Side-chain replacements in a minibinder against a Salmonella type III secretion protein

The target is a type III secretion protein from Salmonella: MPLSFSSLSLNTFDGSGSIDTYTLDMLDSIRNEARPADGGTGSTEIQVQLSDVLYQVCHRPDKGLFNVVPLCEPGLDRFSCQVREGNAKKLAKELNISWKIDLCNFQVESGSFACSEEYLTCPITMAIPTNGIFVKASSRSDVCHLFDKEAFFNVLSLELRHPLSQEPIRSDMIVRKSECYFNTERDCFTLR

The starting minibinder: MRRELAEEIRRNLETKKFSRSQLERWLPSLSYIIERLEKQGREEDAEAFKENYYYVKRLLEKQ

All structures and effects on binding described here are computed predictions, not experimental measurements.

How does R2Y+R42F compare with the starting design, the first template? Binder Arg2, in helix 1, rests against target Asn154, while binder Arg42, in a loop, grazes target Leu158.

Result: It scores below the template. Both new rings contact target Leu158, and Tyr2 hydrogen-bonds to the target's Asn154 backbone. However, binder Met1 loses target Val155 and Leu158, and binder Tyr32 also loses Val155, which may outweigh the gains.

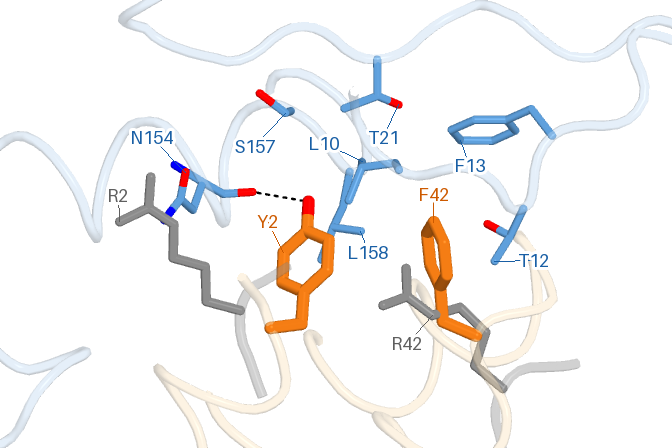
R2Y+R42F near target Asn154 and Leu158, with old side chains gray, new ones orange and target residues blue. Here and below, any dashes link polar atoms that lie close in one sampled model; the text follows the consensus of the predictions, so the two can differ.

What about R2Y+W26Q? Binder Arg2 again starts against target Asn154, and binder Trp26, in helix 2, covers target Thr121, Pro123 and Met126.

Result: This pair scores far above the template and takes its place. Tyr2 repeats its contacts from the previous trial. Gln26 keeps target Met126 and hydrogen-bonds to the target's Ile124 backbone, while binder Gln22 gains a bond to target Thr121. A slim amide may suit this exposed backbone better than a bulky indole, though neither replacement is tested alone.

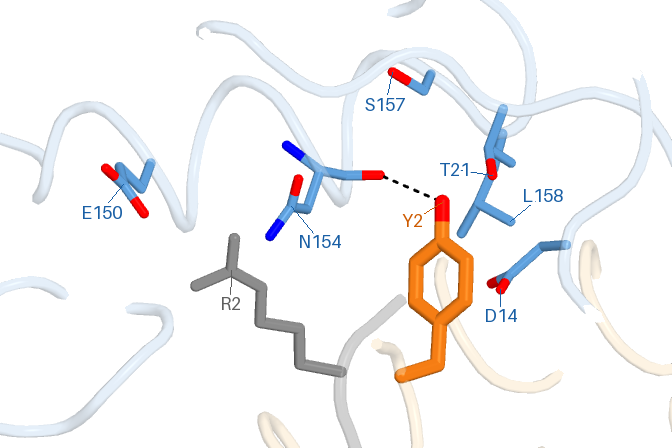
R2Y beside target Asn154, Ser157 and Leu158.

What happens when P28E+Y32R adds charges to helix 2? Binder Pro28 touches target Leu164, and binder Tyr32 lies against target Val155, Arg161 and Gln166.

Result: The variant scores below the template. Glu28 finds no lasting partner, and Arg32 keeps only target Gln166. Binder Gln22 and Ser29 also lose their hydrogen bonds to the target, so both lost packing and lost bonding probably contribute.

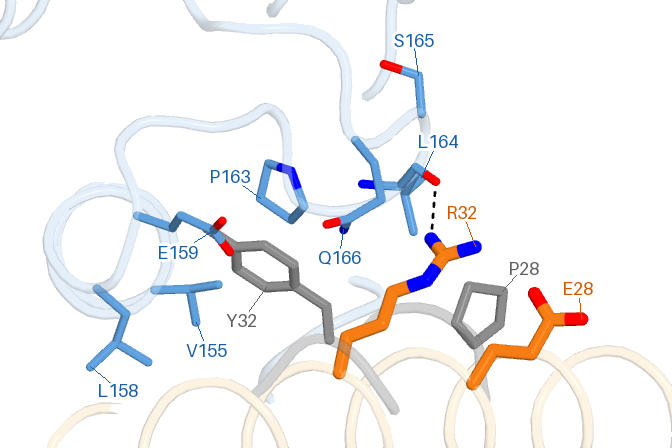
P28E+Y32R with target Val155, Leu164 and Gln166.

How does I9L+I33Q fare? Binder Ile9, in helix 1, contacts target Ile124 and Thr125, while binder Ile33, in helix 2, contacts target Val155 and Leu158.

Result: It scores far below the template. Leu9 trades target Ile124 for Met126, Gln33 loses target Val155, and binder Gln22 loses its bonds to the target, although new bonds form elsewhere. A polar amide on a hydrophobic patch is a plausible cost, but the altered shape at position 9 could matter too.

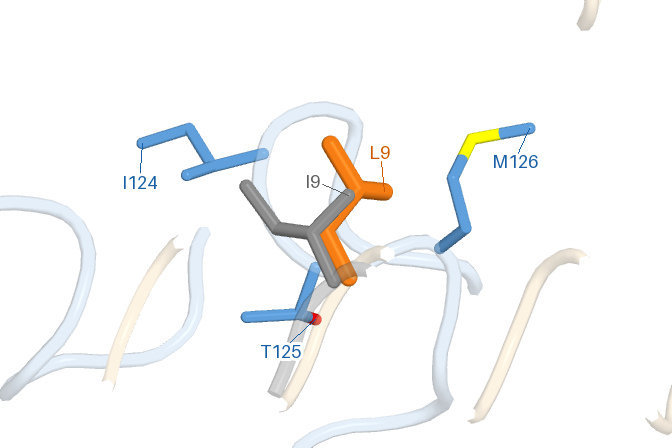
I9L against target Ile124, Thr125 and Met126.

What does Q40R+R42H do? Binder Gln40, in helix 2, hydrogen-bonds to the backbone of target Leu158, and binder Arg42 now just brushes target Asp14.

Result: The trial scores level with the template, which is retained. Arg40 preserves the bond and also leans on target Leu158, while His42 has no persistent contact. Either hydrogen-bond donor seems adequate at position 40.

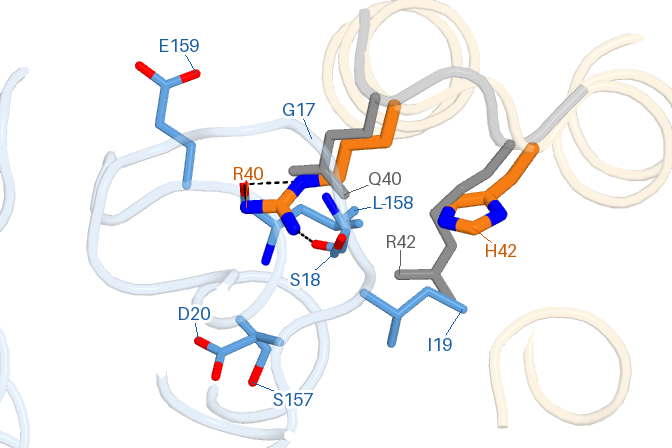
Q40R+R42H near target Ile19, Leu158 and Glu159.

Where does L5Y+Y32P land? Binder Leu5, in helix 1, only skims target Ile124, Thr125 and Ala151, whereas binder Tyr32 sits on target Val155, Arg161 and Gln166.

Result: This design scores far below the template. Tyr5 reaches target Ile124 and Ala151, but Pro32 retains only target Gln166, and binder Tyr2 loses its packing against target Asn154. Proline removes a broad aromatic surface and lacks the backbone NH that a helix uses, making it the likelier cause.

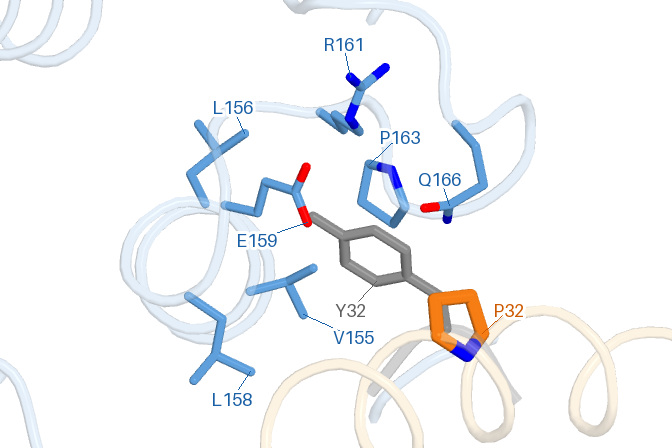
Y32P with target Val155, Arg161 and Gln166.

What follows from N12R+S29E? Binder Asn12, in helix 1, bonds to the target's Thr125 backbone and touches its Met126. Binder Ser29, in helix 2, bonds to the backbone of target Pro123.

Result: Together they score below the template. Arg12 keeps the bond but shifts from target Met126 to Ala127. Glu29 gives up its bond and lies among target Pro123, Ile124 and Pro163, nonpolar surroundings that probably disfavor a charge. Binder Ile9 and Ile33 also lose some packing.

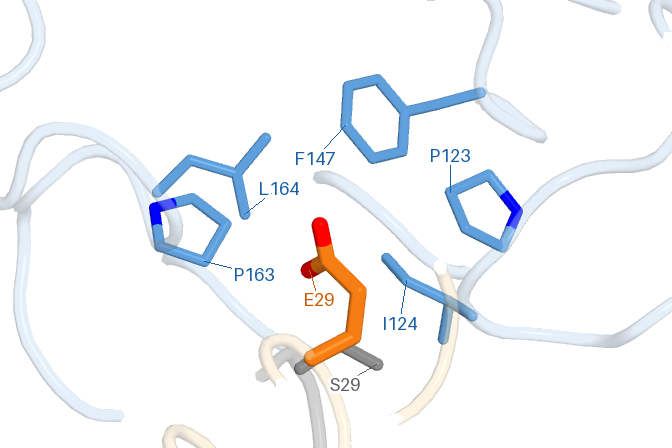
S29E among target Pro123, Ile124 and Pro163.

How does P28K+S29L+R42F+K62R compare? Binder Pro28 touches target Leu164, binder Ser29 bonds to the target's Pro123 backbone, and binder Arg42 grazes target Asp14. Binder Lys62, in helix 3, has no stable contact.

Result: The combination scores above the template and is carried forward. Leu29 nestles against target Pro123, Ile124 and Leu164, and Phe42 meets target Ile19, while Lys28 and Arg62 stay free. Elsewhere, binder Arg25 gains target Leu164 and binder Tyr2 bonds to target Ser157. Leucine's hydrophobic fit plausibly repays the bonds lost at binder positions 22 and 29, but its share is not isolated.

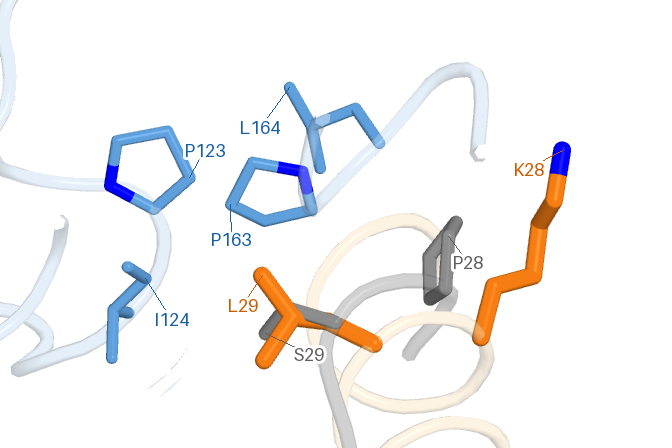
P28K+S29L beside target Pro123, Ile124 and Leu164.

What is the effect of Q26V+L29I? Binder Gln26 bonds to the target's Ile124 backbone and touches its Met126, while binder Leu29 contacts target Pro123, Ile124 and Leu164.

Result: It scores about even, so the template stays. Val26 keeps target Met126 without the bond, Ile29 adds target Pro163, and binder Ile33 gains target Leu158. Extra packing may compensate, and the bond at position 26 appears dispensable.

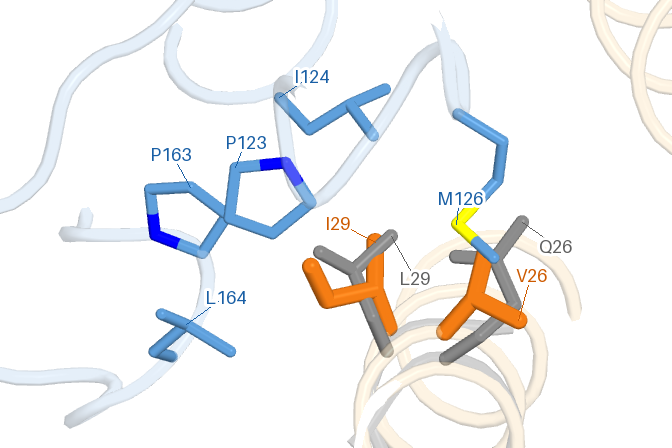
Q26V+L29I with target Ile124, Met126 and Pro163.

What comes of E8I+I9T+L13V+I33V? Along binder helix 1, Glu8 touches target Thr125, Ile9 touches target Ile124 and Thr125, and Leu13 touches target Met126. Binder Ile33 rests on target Val155.

Result: Variant and template score alike, and the template is kept. Ile8 disengages, Thr9 bonds to the target's Ile124 backbone, and binder Gln26 loses its own bond there. Val13 keeps target Met126, and Val33 contacts target Val155 and Leu158, suggesting that smaller hydrophobic residues suffice.

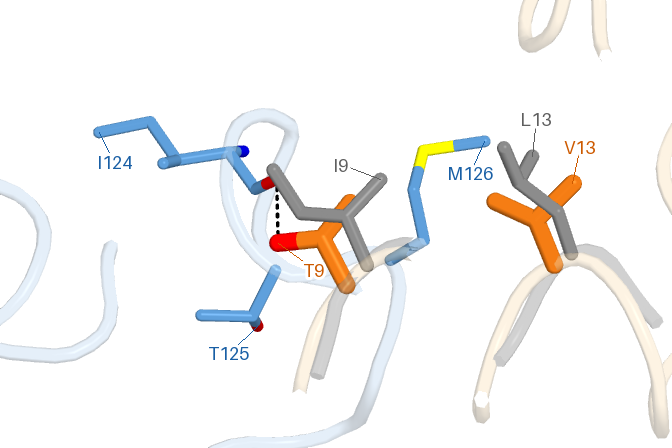
I9T+L13V facing target Ile124, Thr125 and Met126.

How about F42Y+D45E+A48M+Q63L? Binder Phe42 contacts target Ile19. The binder's Asp45 and Ala48, in helix 3, and its terminal Gln63 make no sustained contact.

Result: This trial scores on a par with the template and is not adopted. Tyr42 merely brushes target Thr21, and the other new residues remain off the interface, which probably explains the indifference.

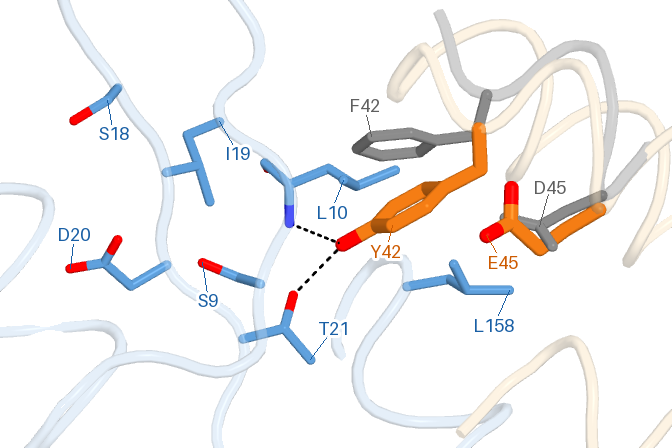
F42Y+D45E near target Ile19 and Thr21.

What happens with N12F+R25Y+I33Y+R36N? Binder Asn12 bonds to the target's Thr125 backbone. In binder helix 2, Arg25 touches target Pro123 and Leu164, Ile33 touches target Val155, and Arg36 lies on target Leu158 and forms a salt bridge with target Glu159.

Result: The design scores far below the template. No reliable binding arrangement is predicted, so contacts cannot explain the drop. Removing the hydrogen bond and salt bridge, or crowding the interface with rings, are possible causes.

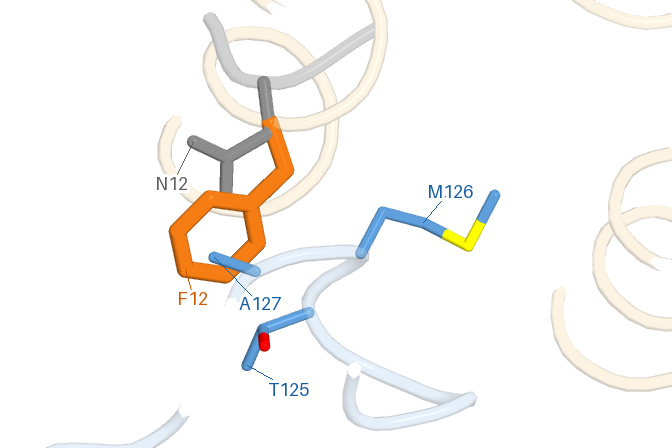
N12F near target Thr125, Met126 and Ala127, with the variant laid onto the template's pose.

Where does Y2K+E8Q stand? Binder Tyr2 contacts target Asn154 and Leu158, bonding to the former's backbone and to target Ser157. Binder Glu8 touches target Thr125.

Result: It scores much the same, leaving the template in place. Lys2 keeps the packing without the bonds, and Gln8 still touches target Thr125. Gains elsewhere, including a bond from binder Gln22 to the target's Glu118 backbone, may balance the losses.

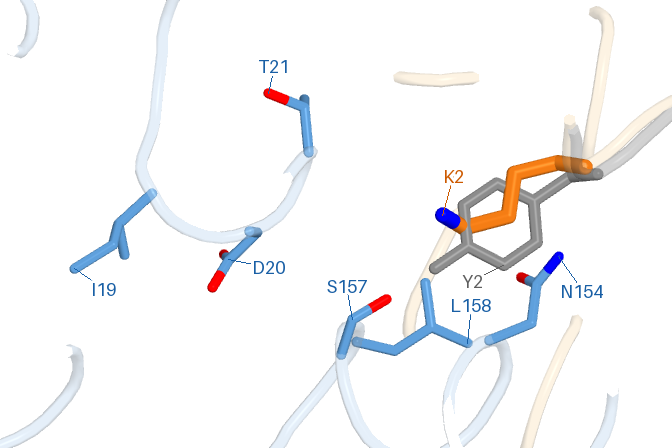
Y2K beside target Asn154, Ser157 and Leu158.

And Y2N+F42R? This removes the binder's Tyr2 ring from target Asn154, Ser157 and Leu158, and its Phe42 ring from target Ile19.

Result: The pair scores level with the template, which remains. Asn2 only grazes target Asn154, and Arg42 scarcely reaches target Leu158, which binder Ile33 now contacts. Neither ring therefore seems essential.

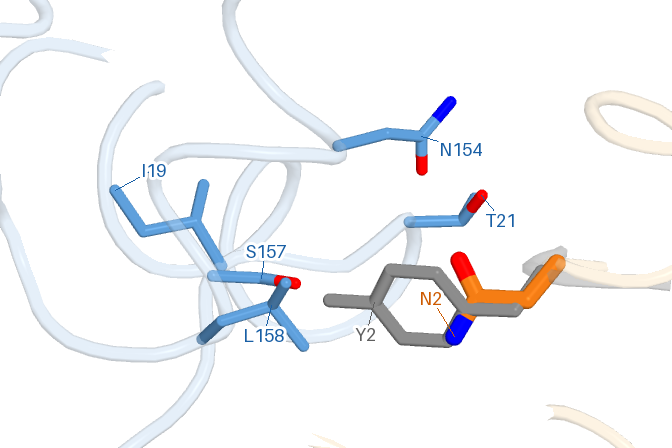
Y2N with target Asn154, Ser157 and Leu158.

How does L5M+R25T perform? Binder Leu5 rests on target Ile124, and binder Arg25 on target Pro123 and Leu164.

Result: It scores neither clearly above nor below, and the template holds. Met5 moves to target Ala151, and Thr25 keeps only faint contact. Binder Leu29 and Tyr32 both gain target Pro163, possibly making up the difference.

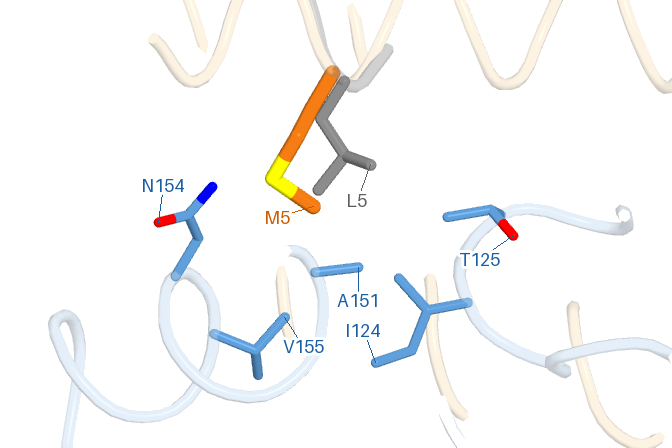
L5M near target Ile124 and Ala151.

The best design overall carries R2Y+W26Q+P28K+S29L+R42F+K62R, scores far above the start and has a confidently predicted interface: MYRELAEEIRRNLETKKFSRSQLERQLKLLSYIIERLEKQGFEEDAEAFKENYYYVKRLLERQ

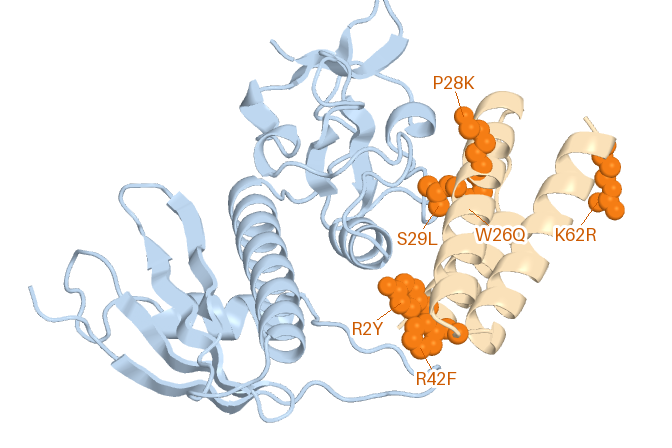
The final complex, with the target pale blue, the binder pale orange and side chains that differ from the start as orange spheres.

What does this target want from a binder? The predictions favor nonpolar cover for two patches. Around target Pro123, Ile124, Met126 and Leu164, they favor leucine or isoleucine at binder position 29 and glutamine or valine in place of tryptophan at 26, supported by binder Ile9, Leu13 and Phe18. Around target Val155 and Leu158, they favor binder Tyr32, isoleucine or valine at 33, and Leu37. The best design also keeps polar links from binder Asn12 and Gln40 to the target backbone, from binder Ser19 to target Glu118, and from binder Arg36 to target Glu159, though none is tested alone.

Binder positions 2, 8 and 42 and the sampled sites in helix 3 appear tolerant. Because replacements always come in groups, the cautions are inferences: the predictions lean against glutamate at 29, arginine or proline at 32, glutamine at 33, and adding several bulky rings while removing the salt bridge.